The target here is eukaryotic translation initiation factor 6 from Bilateria, a protein best known for binding the large ribosomal subunit and keeping it from joining the small one too early. The binder is a nanobody of 126 residues, and both chains are numbered sequentially from their first residue.

Target sequence: MALRCQFESCNDIGVFTKLTNAYCLVGIGATANFYSLIEAELAEVIPVIHCTIGGLRIVGRCTVGNRHGLLVPESTTDLELQHIRNSLPDSVDIRRVDERLSALGNVIAVNDHVALVHAEISQATEKALVEVLKVEVFRMSLGQHALIGSTTDP

Starting design: QVQLVESGGGLVQAGGSLRLSCAVSGRTSNVYGSGWFRQAPGKEREFVATIRYLDGRTLYADSVKGRFTISRDTAKNMVFLQMNSLKIEDTALYYCAVVLRLTAKPPTSESEYDYWGQGTQVTVSS

In silico complex, binder last:
């Protein structure tokens, strides 16, 4: 039960992947035996997109996303955007954001309904979370983190 | 953070042509597309045309297909609506708008657009 909740809440399996309920990003050349098994299973259910973000393979750390959207850093190139756009489902919107605090995946935890964010993320990033990812945003003081799916909901 | 100013409206006879311009200024690096909408007196604002910047893909309302052309000048941050074969029913206040999201298709719903101009009046007379 807890593992399914973690998958449904768009967890970051590693810094080289971004798994959501509608797509999965995988850094080019980041495939391991474990990721190969997951990729084979997911390719029949949701798109698996091999890409880079700003030329980097750490797509899970660089991005935040859910079934409604994908936020990418300002360093994401137009070629990367075009590839990702062409591979994503039509229901998923993309937006560049300039978050100066840290890489998006370091400061934002999100599922399809809510985002838990560091208190110091910019208002522009918060607006993008609401508008593109369709989530309610909860700011936390520094050092406070809650794992989505670590709580036992009835 | 993005400002839009429409121009080029005016009075024109039916069958004539008019070219609307939209100057987009401010923080334009996040603009992924532009659209034109119009509102006739007593009616809801309706979609006219849209263009996605990344690949130039366009969509048009059925009522204007073949008569109107949307285009942009990237260097000048200008968006245009060329309106040919104008009809009396094209009389409306025309708005340009921009979108800050890269969508799968160029957006045609006004709720998908983030910033709007104040509009320019087009009046078509017989």
């Amino acid at each position: 039960m807890a593992l399914r909740c973690q998958f449904e809440s768009c967890n970051d399996i590693g810094v080289f992947t971004k798994l959501t309920n509608a797509y999965c990003l995988v850094g080019i050349g980041a495939t391991a035996n474990f990721y190969s098994l997951i990729e084979a299973e997911l390719a029949e259910v949701i798109p698996v997109i091999h890409c880079t973000i700003g030329g980097l393979r750490i797509v899970g750390r660089c991005t935040v996303g859910n079934r409604h959207g994908l936020l990418v850093p300002e360093s994401t190139t137009d070629l990367e955007l075009q590839h990702i756009r062409n591979s994503l489902p039509d229901s998923v919107d993309i937006r560049r954001v300039d978050e100066r605090l840290s890489a998006l995946g370091n400061v934002i935890a999100v599922n399809d309904h809510v985002a838990l964010v560091h208190a110091e993320i910019s208002q522009a990033t918060e607006k993008a979370l609401v508008e593109v990812l369709k989530v309610e945003v909860f700011r936390m003081s520094l050092g406070q983190h809650a794992l989505i799916g670590s709580t036992t909901d009835p | 953070q993005v400002q839009l100013v429409e121009s080029g409206g005016g009075l024109v006879q039916a069958g004539g042509s008019l070219r609307l311009s939209c100057a987009v200024s401010g923080r334009t690096s996040n603009v992924y597309g532009s659209g034109w909408f119009r509102q006739a007196p007593g009616k809801e604002r309706e979609f006219v045309a849209t263009i996605r910047y990344l690949d130039g893909r366009t969509l048009y309302a059925d009522s204007v297909k073949g008569r109107f052309t949307i285009s942009r000048d990237t260097a000048k941050n200008m968006v245009f609506l060329q309106m040919n074969s104008l009809k009396i029913e094209d009389t409306a206040l025309y708005y340009c708008a921009v979108v800050l999201r890269l969508t799968a298709k160029p957006p045609t719903s006004e709720s998908e657009y983030d910033y709007w101009g104040q509009g320019t009046q087009v009046t078509v007379s017989s």

The starting nanobody was modelled on a patch of the target made from a helix (Asp78, Leu81, Gln82, Arg85), the neighbouring strand (Asp93 to Val97) and a few loop residues, among them Glu74 and Asp90. The patch is heavily charged, with a small greasy area around Leu81 and Ile94. CDR3 supplied most of the contacts. Its Leu102 lay against target Leu81, Arg85 and Ile94 and made backbone hydrogen bonds to Arg85 and Ile94, while Arg101 formed a salt bridge with target Asp93. Leu100 met Arg95, and Ala104 met Asp90. From CDR1, Tyr32 touched Leu81; from CDR2, Leu54 touched Asp78 and Gln82. Two spots looked electrostatically awkward: binder Arg52 near target Arg85, and binder Asp114 near target Glu131. The structures are all models, and it was computation, not experiment, that judged whether each edit strengthened, weakened or left alone the binding.

The first mutant carried T103H, in CDR3. Predicted binding was reduced. Thr103 had only grazed target Arg85 and Asp93, and with His103 the model no longer placed the residue with any confidence, so there were no new contacts to read. Histidine is bulkier than threonine, and perhaps the loop had little room for it. The starting nanobody remained the best design so far.

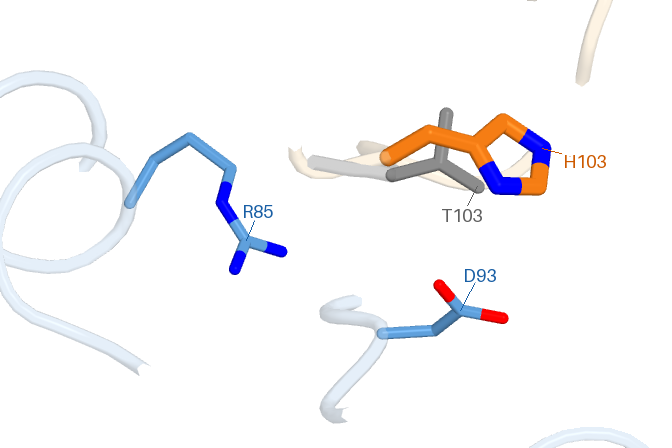
Close-up of T103H in the binder, with the old side chain in gray, the new one in orange and target residues Arg85 and Asp93 in blue. These views use one predicted model apiece and draw its polar contacts as dashes; the text counts only contacts that most of the models share.

Next came L102T, one position earlier in CDR3. The modelled interface deteriorated badly. Leu102 had been lying against target Leu81, Arg85 and Ile94, with its backbone bonded to Arg85 and Ile94; for Thr102 no trustworthy placement came back. Threonine is smaller and more polar than leucine, which probably suits the greasy surface of Leu81 and Ile94 less well. The edit was dropped.

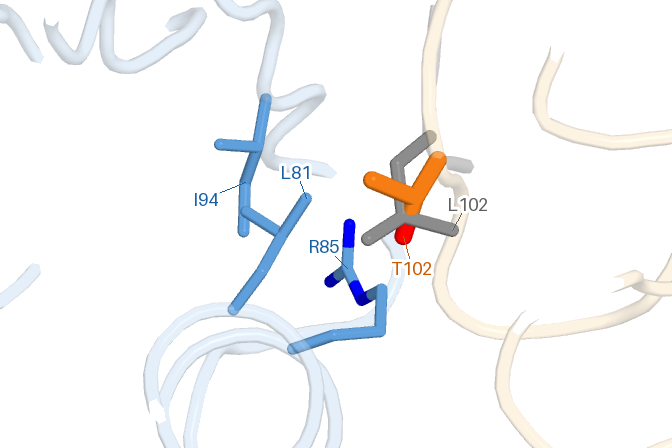
Close-up of L102T in the binder, with target residues Leu81, Arg85 and Ile94.

The R101D mutant reversed a charge in CDR3, and its predicted binding was sharply reduced. Arg101 had paired with target Asp93 in a salt bridge and also rested on Val132. An aspartate there would face Asp93 with the same negative charge, so repulsion in place of attraction is the likely reason. The model gave no dependable position for Asp101, and the starting nanobody was kept.

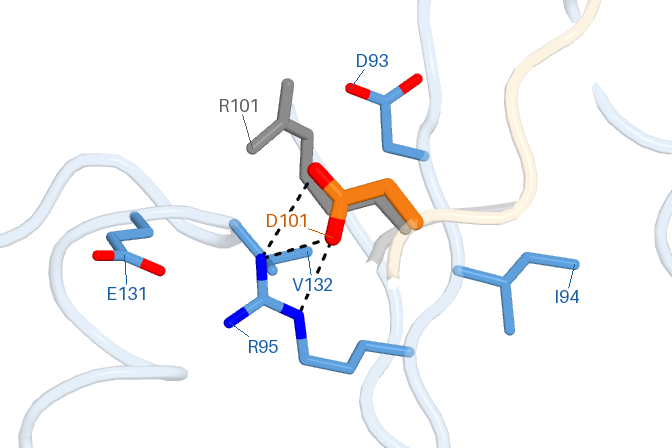
Close-up of R101D in the binder, with target residues Asp93, Ile94, Arg95, Glu131 and Val132.

Position 102 was then edited the other way in size, with L102F. Again the modelled interface deteriorated severely. Phenylalanine is as greasy as leucine but larger and aromatic, so the space beside Leu81, Arg85 and Ile94 may simply not have accommodated it. The contacts that Leu102 had made could not be traced for Phe102, whose placement was uncertain. The best design so far did not change.

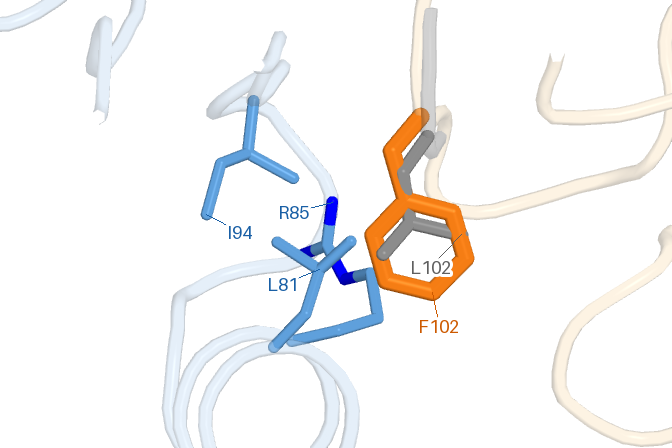
Close-up of L102F in the binder, with target residues Leu81, Arg85 and Ile94.

In the T103P mutant, proline replaced the threonine beside Leu102. Predicted binding was greatly reduced. Thr103 had made only slight contact with target Arg85 and Asp93, so its own lost contacts hardly account for so large a drop. Proline stiffens the backbone, and that may have disturbed the loop, though the model offered no reliable view of Pro103. This edit was not carried forward either.

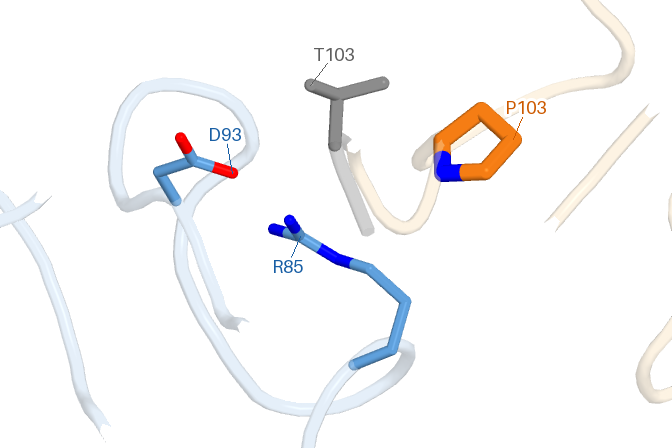
Close-up of T103P in the binder, with target residues Arg85 and Asp93.

Y32M moved the work to CDR1. Predicted binding was greatly improved, and this mutant became the best design so far. The contact list barely explains why: Tyr32 had touched target Leu81, and Met32 touched Leu81 too. Methionine is flexible and lacks tyrosine's polar hydroxyl, which may suit a greasy neighbour better, but the size of the gain remains unexplained.

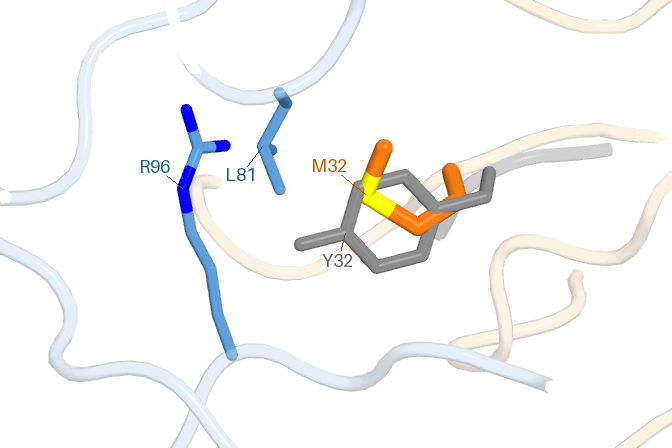
Close-up of Y32M in the binder, with target residues Leu81 and Arg96.

Two edits were then made together on the Met32 design, D55N in CDR2 and A104K in CDR3. The modelled interface deteriorated severely. Before the change, Asp55 had brushed target Gln82 and Ala104 had sat against Asp90; afterwards neither new residue was placed with confidence. Lysine is much larger than alanine, so crowding near Asp90 is possible, but this pair alone could not show which edit did the harm. Both were discarded.

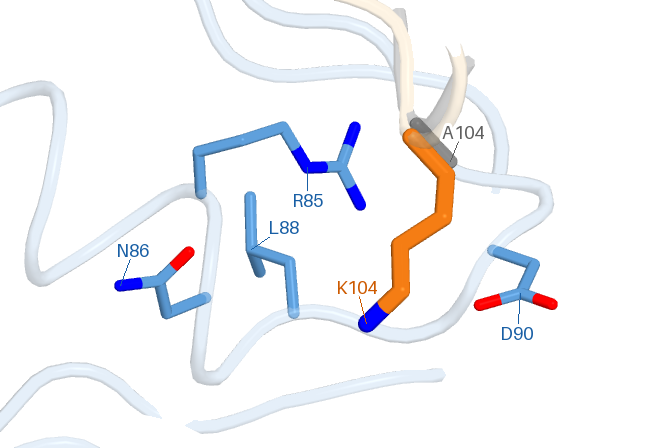
Close-up of A104K in the binder, with target residues Arg85, Asn86, Leu88 and Asp90.

Another double mutant combined N30Y in CDR1 with T103Y in CDR3, and its predicted binding was reduced. On paper the contacts grew. Tyr30 kept Asn30's hydrogen bond to target Glu74 and its contacts with Glu74 and Arg96, and added Asp98, while Tyr103 lay against Asp93 where Thr103 had made only marginal contact. The contacts therefore do not explain the loss, nor can it be pinned on either edit. The Met32 design stayed in place.

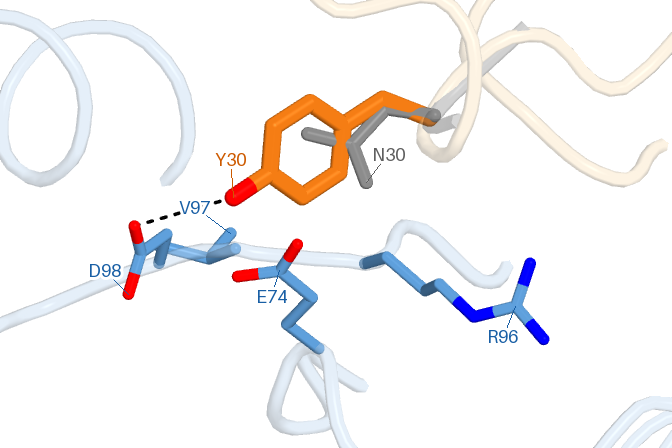
Close-up of N30Y in the binder, with target residues Glu74, Arg96, Val97 and Asp98.

R101Y returned to the CDR3 arginine. Predicted binding was again sharply reduced. Arg101 had held its salt bridge with target Asp93, and tyrosine, though large, carries no positive charge to replace it. That lost pairing is the likeliest reason, although Tyr101 had no reliable placement to confirm it. Arg101 was retained.

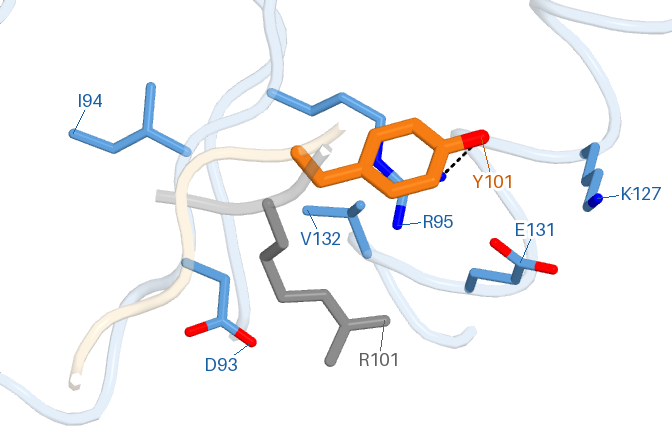
Close-up of R101Y in the binder, with target residues Asp93, Ile94, Arg95, Lys127, Glu131 and Val132.

With T103I, a greasy side chain took the place of Thr103, and the modelled interface deteriorated. Ile103 made the same faint contacts with target Arg85 and Asp93 as the threonine had. The differences lay elsewhere: Met32 gained a contact with Arg96, but Leu102 lost its contact with Leu81, and Arg101 came near the like-charged Lys134 of the target. Those last two shifts may have outweighed the gain. The best design so far was still the one with Met32.

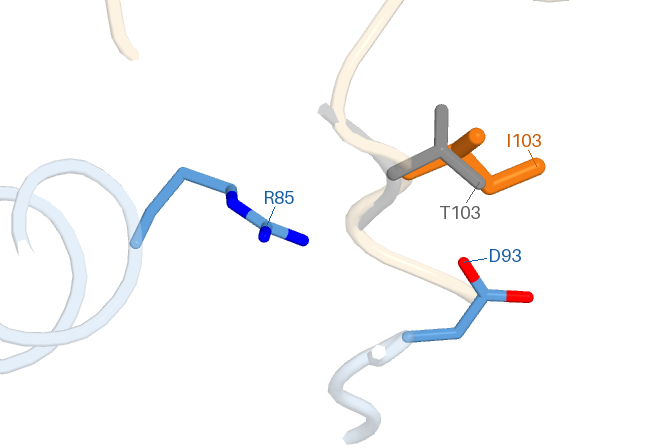
Close-up of T103I in the binder, with target residues Arg85 and Asp93.

The next mutant joined two neighbouring CDR2 edits, L54V and D55N. Predicted binding was improved, and the pair was carried forward. Val54 kept Leu54's contacts with target Asp78 and Leu81 but gave up Gln82, which Asn55 now covered more fully than Asp55 had. Met32 also reached Arg95 and Arg96, and binder Arg27 was no longer close to the like-charged Arg100 of the target. An uncharged polar asparagine beside Gln82 is a sensible match, but the edits came together, so the credit cannot be divided.

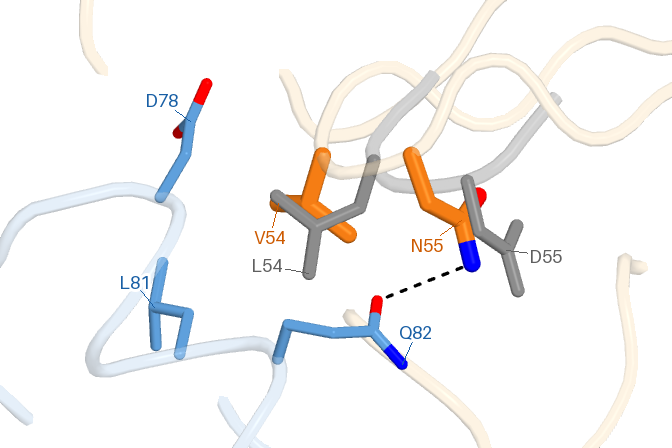
Close-up of L54V and D55N in the binder, with target residues Asp78, Leu81 and Gln82.

N30L, in CDR1, was made on that design. Predicted binding was improved once more, and Leu30 joined the best design so far. Asn30 had by then been touching only target Arg96; Leu30 touched Glu74, Arg96 and Val97. The likely benefit is a greasy side chain meeting greasy Val97, along with broader coverage.

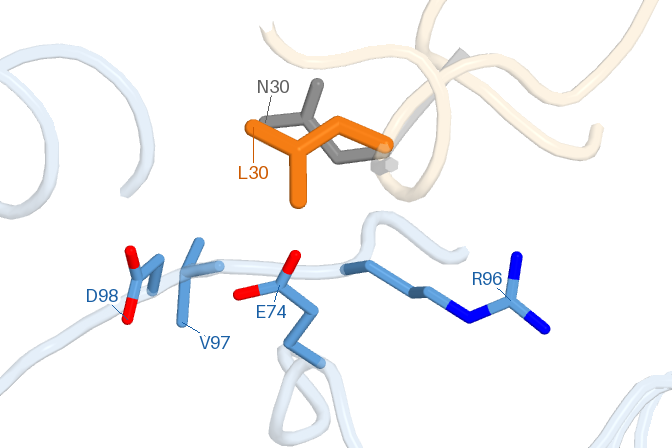
Close-up of N30L in the binder, with target residues Glu74, Arg96, Val97 and Asp98.

L102A cut the central CDR3 leucine down to a methyl group. The modelled interface deteriorated severely. Alanine is nonpolar but small, and probably could not fill the space that Leu102 had occupied against target Leu81, Arg85 and Ile94. Ala102 itself was not confidently placed. The leucine stayed.

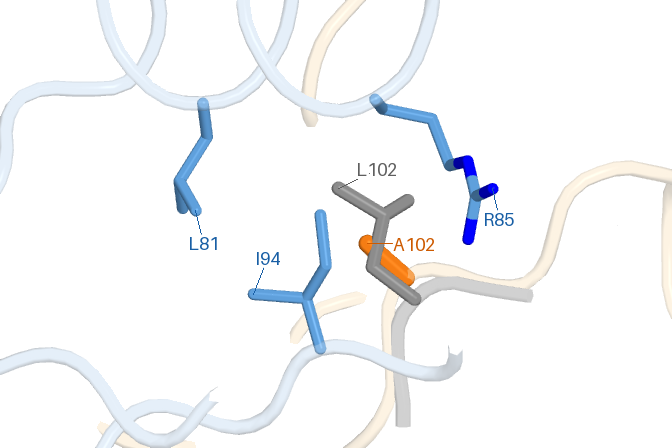
Close-up of L102A in the binder, with target residues Leu81, Arg85 and Ile94.

V54Y put a large aromatic residue into CDR2, and predicted binding was essentially unchanged. Tyr54 kept Val54's contacts with target Asp78 and Gln82 and gained Arg85, but lost Leu81, while neighbouring Asn55 lost its contact with Gln82. Gains and losses seem to have roughly cancelled. With no advantage to show, the edit was not adopted.

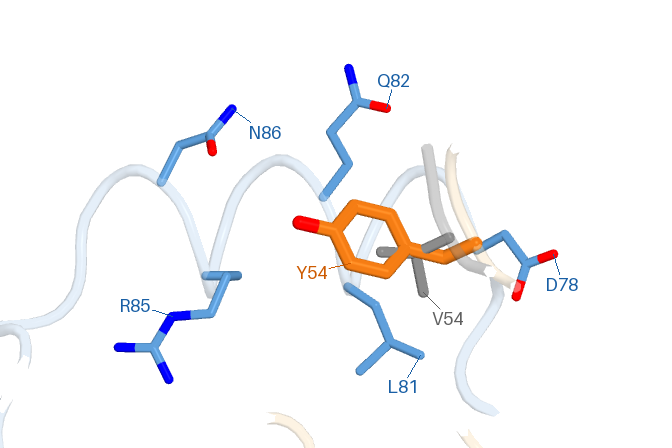
Close-up of V54Y in the binder, with target residues Asp78, Leu81, Gln82, Arg85 and Asn86.

A104L enlarged the small CDR3 residue that sat against target Asp90. Predicted binding was greatly reduced. Leucine is bulkier than alanine and brings nothing polar to a charged aspartate, so a poor fit is plausible, though no confident position for Leu104 was available to check. Ala104 was kept.

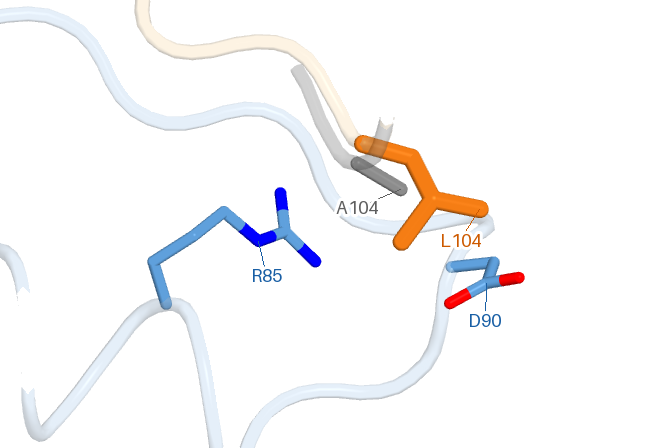
Close-up of A104L in the binder, laid onto the earlier design's pose, with target residues Arg85 and Asp90.

The overall best was therefore the nanobody carrying N30L, Y32M, L54V and D55N, whose predicted binding was far better than that of the starting design.

Final design: QVQLVESGGGLVQAGGSLRLSCAVSGRTSLVMGSGWFRQAPGKEREFVATIRYVNGRTLYADSVKGRFTISRDTAKNMVFLQMNSLKIEDTALYYCAVVLRLTAKPPTSESEYDYWGQGTQVTVSS

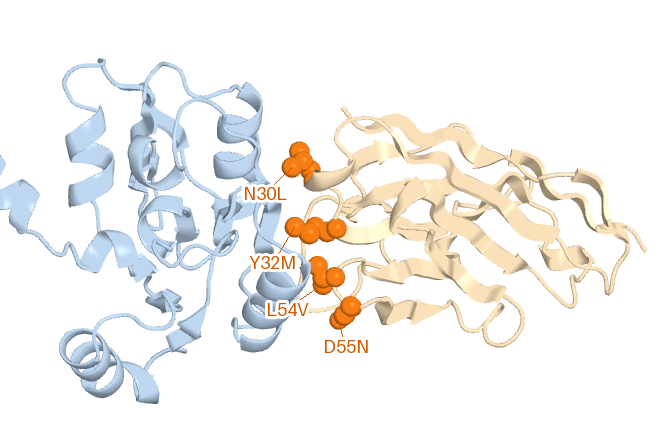
The whole final complex, with the target in pale blue, the binder in pale orange and the side chains that differ from the start shown as orange spheres.

For this target, the predictions favored a CDR3 that was left alone. Leu102 carried the centre: threonine, alanine and phenylalanine all failed badly there in the models, so the site near Leu81, Arg85 and Ile94 seemed to want a greasy side chain of leucine's size. Position 101 appeared to need a positive charge for Asp93, and in the final model Arg101 also bonded to the backbone of Glu131. Position 104 was best kept small beside Asp90: leucine alone was very costly, and lysine failed in a pair whose other edit, D55N, later sat in an improved design. At position 103, threonine was never bettered; histidine, proline and isoleucine each lowered predicted binding, and tyrosine was tried only alongside N30Y.

The gains came from CDR1 and CDR2. Greasy, non-aromatic side chains were favored at position 30, near Glu74, Arg96 and Val97, and at position 32, near Leu81, Arg95 and Arg96. Valine at 54 with asparagine at 55 suited Asp78, Leu81 and Gln82 as a pair, and position 54 also tolerated tyrosine. In the final model Arg27 paired with Asp98, and Ser29 bonded to Glu74, so charged and polar partners at the edge appeared useful too. What to avoid, on these predictions, is losing or reversing the charge at 101, resizing 102, or adding bulk at 104. Binder Asp114 still lay near the like-charged Glu131, a spot that no edit had tested.